Engineer: The target is a GIY-YIG domain-containing protein, possibly just one domain of it: MKGSYVLIIEMDREMEIEVGRLGPIIFKKGYYLYVGSAMNGLEARISRHLSKDKKMRWHVDYILGIGKIVDIYIKPHERVECLIAEKLSRIFDSIPKFGSSDCKCRSHLFYSRNLKQAKDTLSSLGLMRGMFLNR

The starting binder is a nanobody: QVQLVESGGGLVQPGGRLRLSCAASGFTGIILFMQWYRQSPGTERELVAAILVATGITDYGDSVKGRFTISRDNAKTTVYLEMNSLKPEDTATYYCSAIDERGRYWGRGTQVTVSS

In silico complex, binder last:
């Protein structure tokens, strides 16, 4: 199955980590919205993000090492990650160049202090809530 | 075409248990998620349980964690919700939902009433 998705990732404390070529990034306590697509296997891609036993491959793997997925939103069939990222950039602060090396978007990672606002925004963009992994 | 048919609802006393079933038919592709929602009058529909069909990974809402279990029958296209230690606040219409490549589908719902 093809599609685009957004992970809501909770950081329970502020941490600084090295994110590959991006160098050191300070991740604040709160919620991060990661936008991605999987045009060859949305099921496998989501399962990989949920797995803790994987090789570091993408920028998102670094934050998933220190944070946890608390919600998953999806847009099946459509490759719209850059459109979603553009819309989120008008509402939320972003981590520049995160996850966007192969598109014109400035970032695919966004920050929200408020989980409810993050969820409501994703629903208003027409994404469907697929799963929650925490409260 | 696509149908989700819930069954197993009913009237039960507090502390009781029920097993809901959702039979899925008419899907031509992969089902990504199957889910149980519930709704009481005057409230929004609440996601109660979800399963990622390909891997069997599950999760639950806080209000039902430890009491409810979502599962699937690999030999059939049926999803279950085992509900234990039922409380009056679990009274709701329970809806099965599925998400595939074309979008989200809803069943018609089954009523669960927990009352002494």
């Amino acid at each position: 199955m093809k599609g685009s998705y957004v992970l809501i990732i909770e950081m329970d404390r502020e941490m600084e980590i090295e994110v590959g070529r991006l160098g050191p990034i300070i991740f604040k306590k709160g919620y991060y919205l990661y936008v991605g697509s999987a045009m060859n296997g949305l099921e496998a891609r989501i399962s990989r993000h949920l797995s803790k036993d994987k090789k570091m491959r993408w920028h998102v793997d670094y934050i998933l090492g220190i944070g946890k997925i608390v919600d998953i939103y999806i847009k099946p069939h459509e490759r719209v990650e850059c459109l979603i990222a553009e819309k989120l950039s008008r509402i939320f602060d972003s981590i520049p160049k995160f996850g966007s090396s192969d598109c014109k978007c400035r970032s695919h990672l966004f920050y929200s202090r408020n989980l409810k606002q993050a969820k409501d925004t994703l629903s208003s963009l027409g994404l469907m809530r697929g799963m929650f992994l925490n409260r | 075409q696509v149908q989700l048919v819930e069954s197993g609802g009913g009237l039960v006393q507090p502390g009781g248990r029920l097993r809901l079933s959702c039979a899925a038919s008419g899907f031509t592709g992969i089902i990504l998620f199957m889910q149980w929602y519930r709704q009481s009058p005057g409230t929004e529909r609440e996601l109660v349980a979800a399963i990622l069909v390909a891997t069997g990974i599950t999760d639950y809402g806080d209000s039902v964690k430890g009491r409810f279990t979502i599962s699937r029958d690999n030999a059939k296209t049926t999803v279950y919700l085992e509900m234990n230690s039922l409380k009056p606040e679990d009274t709701a219409t329970y809806y099965c939902s599925a998400i595939d490549e074309r979008g989200r589908y809803w069943g018609r719902g089954t009523q669960v009433t927990v009352s002494s």

Where does it sit?

Analyst: On a patch of helix, strands and loops that includes target Glu43, Ile46, Ile74 and the stretch from Met128 onward. Numbering is sequential along each chain, not an antibody scheme. All structures and binding changes here are computed, with no confirming measurement.

Engineer: What about binder mutations Phe33Ser in CDR1 and Ile99Leu in CDR3?

Analyst: Phe33 rests on target Ile46, Ile74, Gly130 and Met131, and Ile99 on Ile74 and Met128. Computed binding goes down sharply, with no reliable pose. Serine probably leaves that hydrophobic patch uncovered.

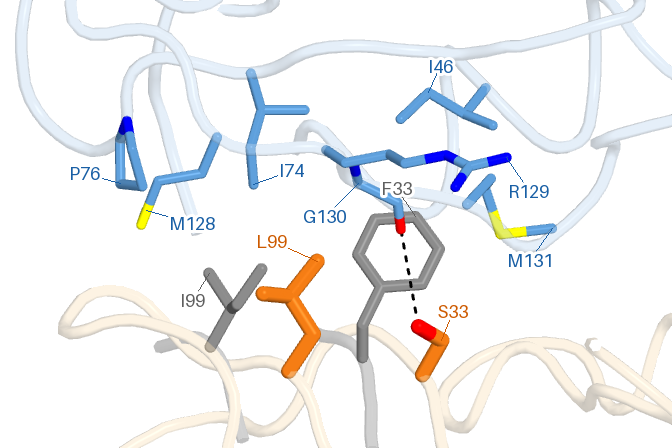
Phe33Ser and Ile99Leu near target Ile46, Ile74 and Met128, with old side chains gray, new ones orange and target residues blue. Dashes in these pictures mark polar contacts in a single prediction; the text goes by what most predictions agree on, which may be fewer bonds.

Engineer: And Leu32Arg with Ile99Leu?

Analyst: Leu32 in CDR1 contacts target Met1, Leu42, Glu43 and Ile74. This variant scores far below the start and cannot be placed confidently. A charge may suit those mostly nonpolar neighbours poorly.

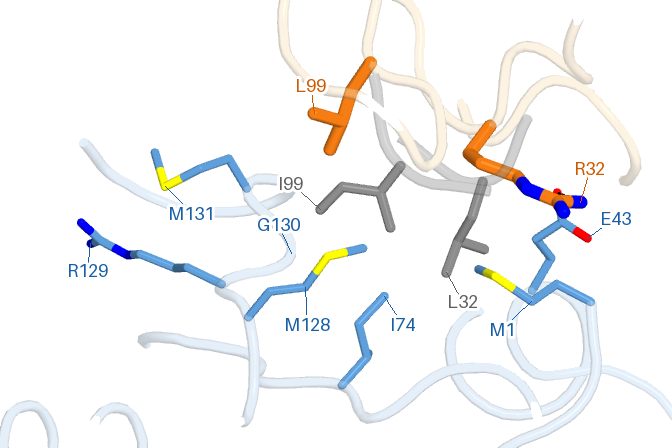
Leu32Arg and Ile99Leu near target Met1, Glu43 and Ile74.

Engineer: Ile30Tyr with Arg104Val?

Analyst: Ile30 grazes target Met1 and Glu43; Arg104, in CDR3, lies against Met128 and hydrogen-bonds to the Arg129 backbone. Computed binding goes down. Tyrosine gains a hydrogen bond to Glu43, but binder positions 35, 47 and 104 all lose contacts with Arg129, which may outweigh it.

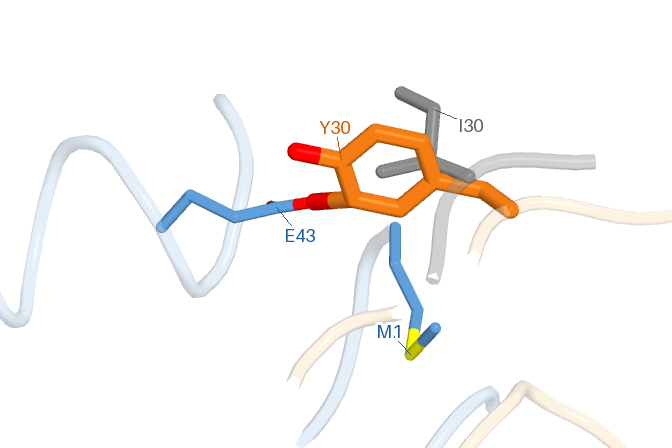
Ile30Tyr beside target Met1 and Glu43.

Engineer: Gln35Ala with Asp100Tyr?

Analyst: Gln35 hydrogen-bonds to the target backbone at Arg129 and Gly130, while Asp100 brushes Met1 and Pro76. The variant is inferior by the score, its pose uncertain. Alanine's side chain cannot make those bonds, a plausible cost.

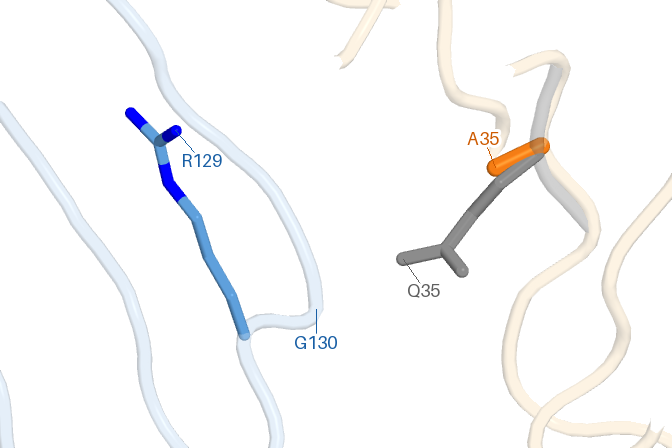
Gln35Ala overlaid on the earlier pose, by target Arg129 and Gly130.

Engineer: Glu101Ser and Arg104Gln, both in CDR3?

Analyst: Glu101 only skims target Met1, Pro76 and His77. The pair scores about level with the start and is not kept. Serine meets Met1, and glutamine holds Met128 without the Arg129 bond, suggesting that bond is dispensable.

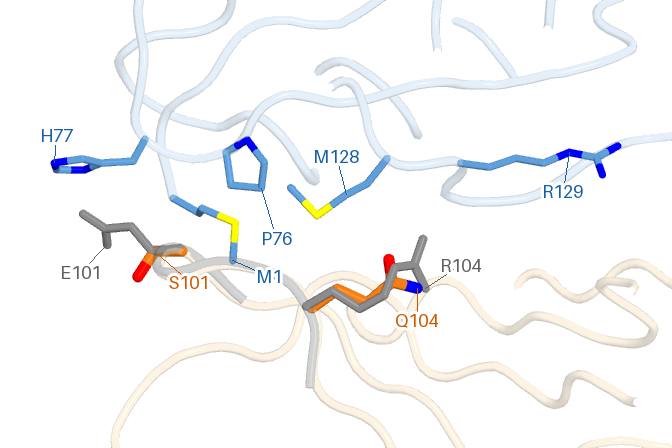
Glu101Ser and Arg104Gln near target Met1, Met128 and Arg129.

Engineer: Leu52Arg with Asp100Glu?

Analyst: Leu52 in CDR2 lightly touches target Ile46, Ser47, Leu50 and Met131. Computed binding goes far down, leaving no dependable pose. Arginine may be hard to accommodate beside that hydrophobic surface.

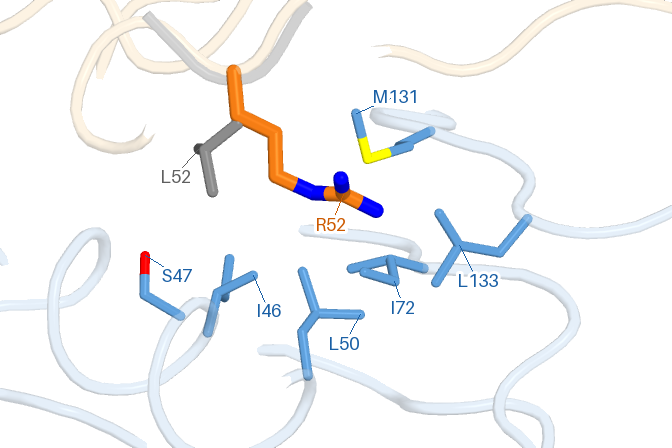
Leu52Arg overlaid on the earlier pose, by target Ile46, Leu50 and Met131.

Engineer: Phe33Ile with Arg104Met?

Analyst: These replace the ring on target Ile46 and Ile74 and the bond to Arg129. The variant scores far below the start. Its placement is unclear, but isoleucine may be too small to replace the ring.

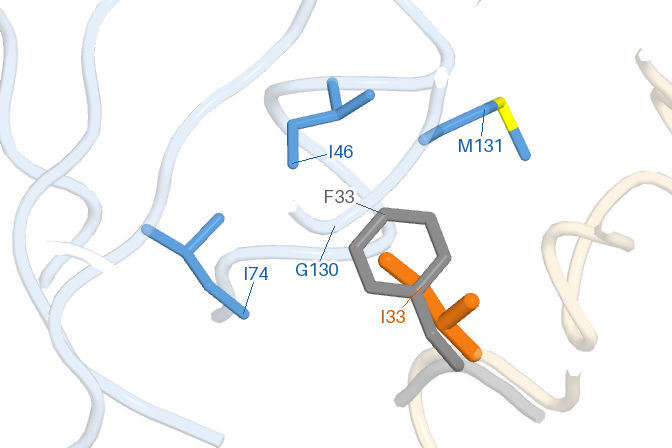
Phe33Ile among target Ile46, Ile74, Gly130 and Met131.

Engineer: What if Gln35Asn accompanies Ile99Leu?

Analyst: The originals reach the target's Arg129 and Gly130 backbone and its Ile74 and Met128, respectively. Computed binding is essentially unchanged, so the start stays. The pose shifts: Asn35 loses the bonds, Leu99 meets Met128 and Gly130, and binder Leu32 loses packing. New CDR2 contacts with target Ile46 and Ser47 may compensate.

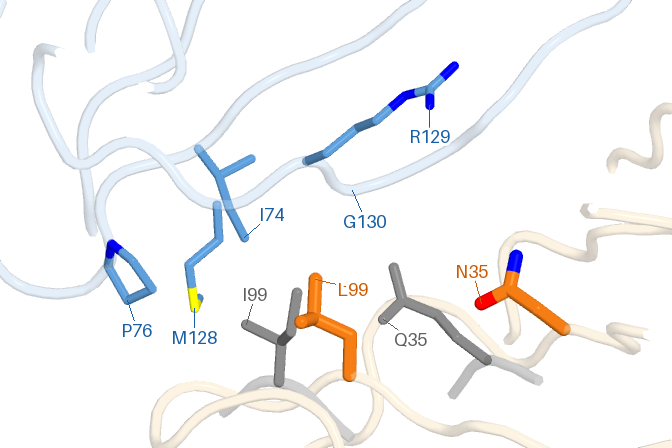
Gln35Asn and Ile99Leu near target Met128, Arg129 and Gly130.

Engineer: Phe33Ile with Leu52Trp?

Analyst: Both originals face target Ile46 and Met131, Phe33 closely and Leu52 loosely. This scores below the start. Tryptophan covers Glu43 and Ile46, but Ile33 retains only Gly130, so the added ring apparently cannot replace the lost one.

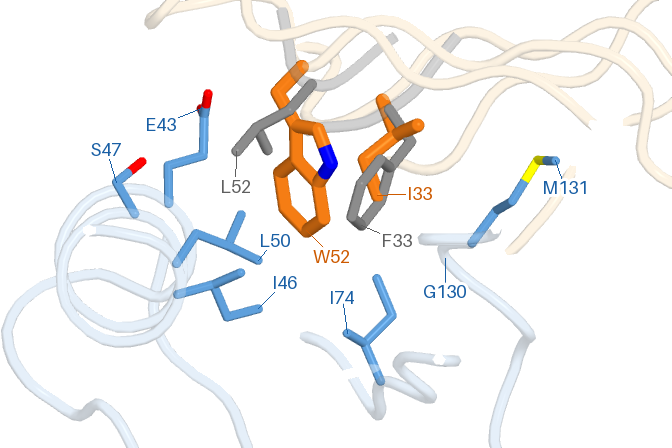
Phe33Ile and Leu52Trp near target Glu43, Ile46 and Gly130.

Engineer: Leu52Asn with Arg104Lys?

Analyst: Leu52 borders target Ile46, and Arg104 holds Met128 and Arg129. The result is far inferior by the score, without a trustworthy pose. A polar group beside Ile46 could be costly, though neither mutation is isolated.

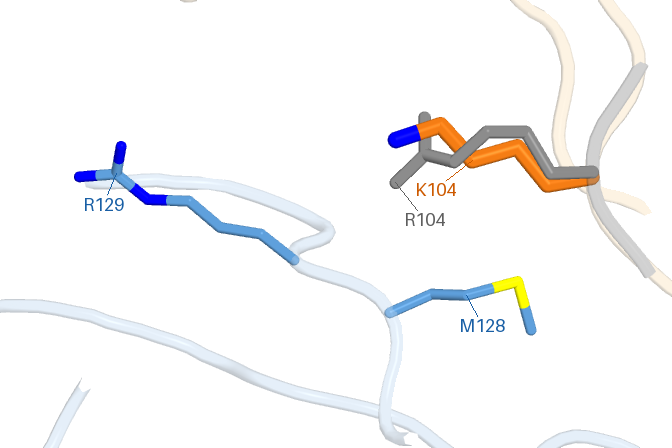
Arg104Lys overlaid on the earlier pose, by target Met128 and Arg129.

Engineer: Leu32Ile with Phe33Arg?

Analyst: These neighbours together cover target Leu42, Ile46 and Ile74. Computed binding goes down steeply, and no convincing pose emerges. Burying arginine's charge is a likely problem.

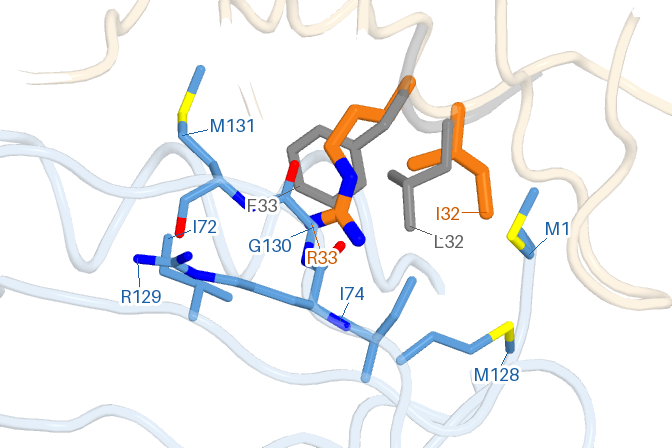
Leu32Ile and Phe33Arg overlaid on the earlier pose, by target Ile74 and Met131.

Engineer: Leu32Tyr with Gly103Met?

Analyst: Leu32 nestles against target Leu42 and Ile74, while Gly103 hardly reaches Met128. The variant scores below the start, with uncertain placement. Tyrosine may be too bulky for leucine's space.

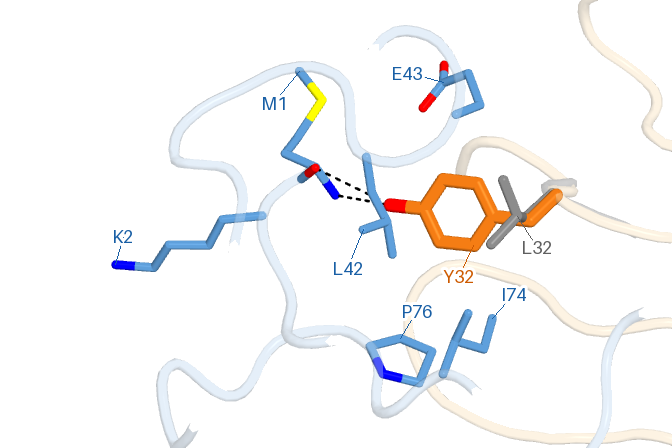
Leu32Tyr among target Met1, Leu42, Glu43 and Ile74.

Engineer: Ile30Gly with Asp100Gly?

Analyst: Both originals make only glancing contacts around target Met1. Computed binding goes up, making this the best design so far, and both glycines carry forward. No contact is gained, and binder Ile99 loses target Ile74, so the contacts do not explain it.

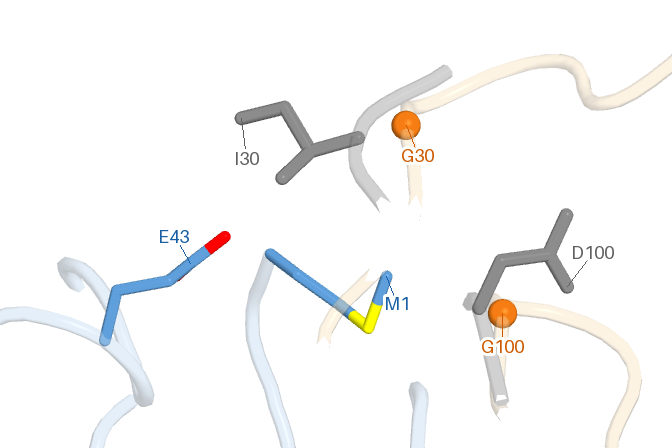
Ile30Gly and Asp100Gly near target Met1 and Glu43.

Engineer: From there, Leu32Asp with Leu52Thr?

Analyst: Leu32 still lies against target Leu42, Glu43 and Ile74, and Leu52 skirts Ile46. This scores far below the best design so far, with no credible pose. Aspartate probably sacrifices packing while repelling Glu43.

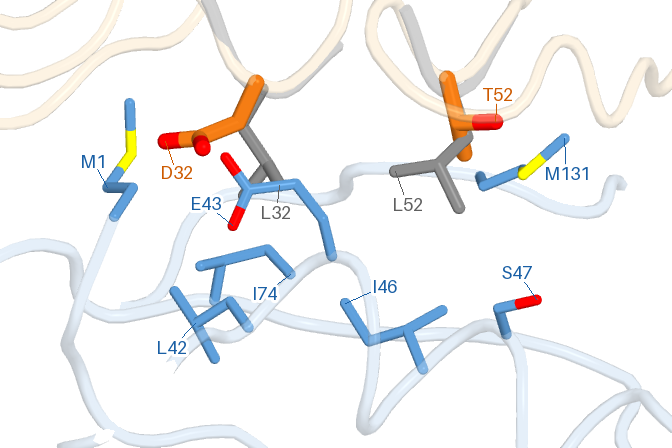
Leu32Asp and Leu52Thr overlaid on the earlier pose, by target Glu43, Ile46 and Ile74.

Engineer: Gly30Asp with Gly103Leu?

Analyst: The glycines just brush target Met1 and Met128, respectively. Computed binding goes down. Leucine adds little contact, and aspartate sits near target Glu43, suggesting repulsion between like charges.

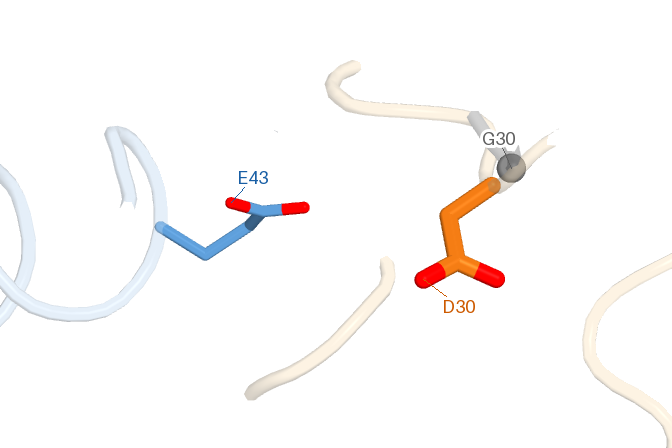
Gly30Asp beside target Glu43.

Engineer: Ala50Ser with Arg104Gln?

Analyst: Ala50 in CDR2 touches target Met131, and Arg104 still holds Met128 and Arg129. The variant is superior by the score, and both mutations are kept. Serine hydrogen-bonds to the target's Gly130 backbone, while glutamine retains only Met128. The new bond may help, as may binder Leu52 meeting target Ile46 and binder Glu101 bonding to target His77.

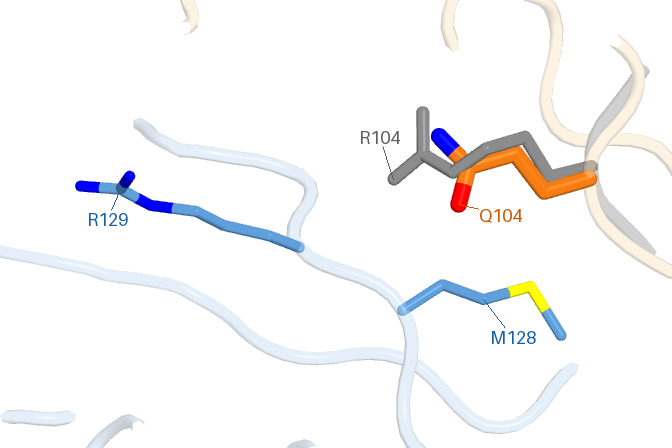
Arg104Gln beside target Met128 and Arg129.

Engineer: Gly29Ser with Gly103Val?

Analyst: Gly29 scarcely contacts target Met1, and Gly103 scarcely Met128. This scores above the best design so far and replaces it. Ser29 now rests on target His77, while valine adds little contact. Binder Gly100 and Arg102 take over His77 from Glu101, and Arg102 forms a salt bridge with target Glu78. That rearrangement plausibly explains the gain.

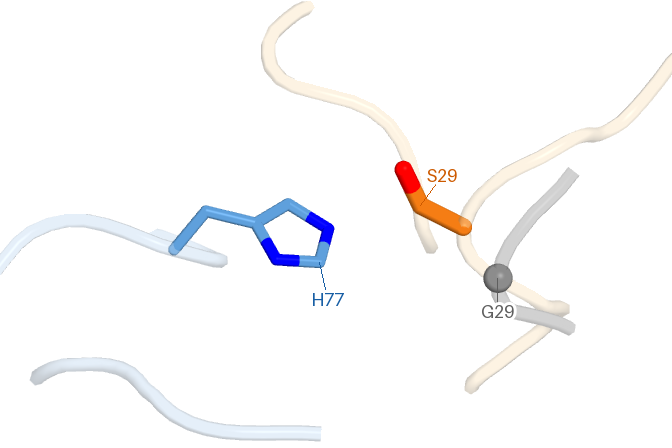
Gly29Ser beside target His77.

Engineer: Asp59Asn with Gly100Tyr?

Analyst: Asp59 in CDR2 hydrogen-bonds to the target backbone at Phe132 and Leu133, and Gly100's backbone bonds to His77. Computed binding goes down sharply. Asparagine keeps packing but loses the bonds, tyrosine finds no stable contact, and binder Ser29 leaves His77. Either mutation could be responsible.

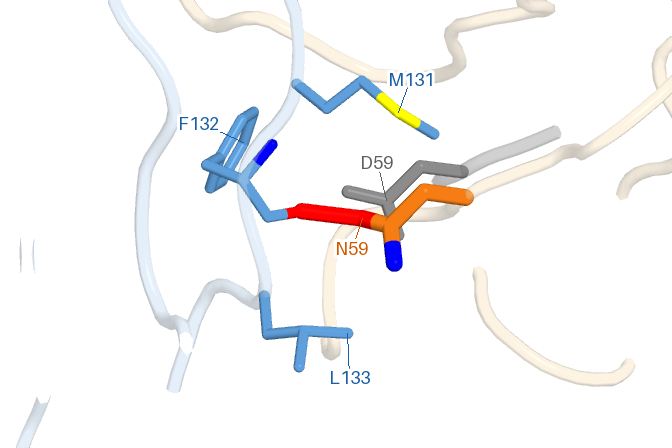
Asp59Asn beside target Met131, Phe132 and Leu133.

Engineer: Which design is best overall?

Analyst: The one carrying Gly29Ser, Ile30Gly, Ala50Ser, Asp100Gly, Gly103Val and Arg104Gln. It scores far above the start, with a confidently predicted interface: QVQLVESGGGLVQPGGRLRLSCAASGFTSGILFMQWYRQSPGTERELVASILVATGITDYGDSVKGRFTISRDNAKTTVYLEMNSLKPEDTATYYCSAIGERVQYWGRGTQVTVSS

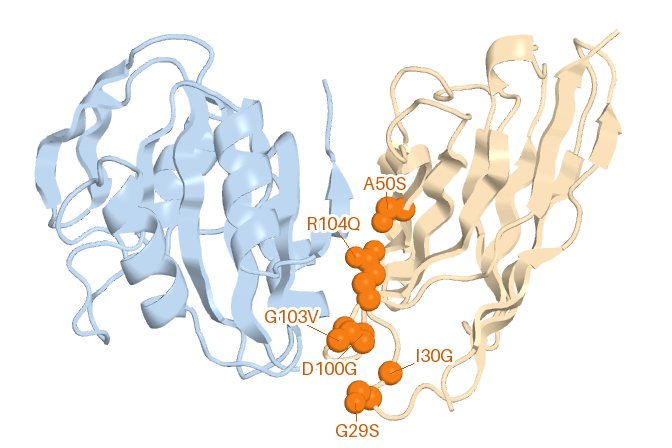
The final complex, target pale blue and binder pale orange, with side chains changed from the start as orange spheres.

Engineer: What does this target want from a binder?

Analyst: The predictions favor a hydrophobic centre, with binder Leu32 and aromatic Phe33 covering target Leu42, Ile46, Ile74 and Met131, and binder Ile99 on target Met128. Alongside, they favor polar side chains that bond to the target's backbone between Arg129 and Leu133: binder Gln35, Ser50 and Asp59. At the edge, they favor small residues at binder positions 29, 30 and 100, with Arg102 reaching target His77 and Glu78. Binder position 104 need not be charged.

They disfavor charge or extra bulk at binder position 32, losing the ring at 33, polar or charged residues at 52, and an acid near target Glu43. Because the mutations come in pairs, each single-position preference remains an inference.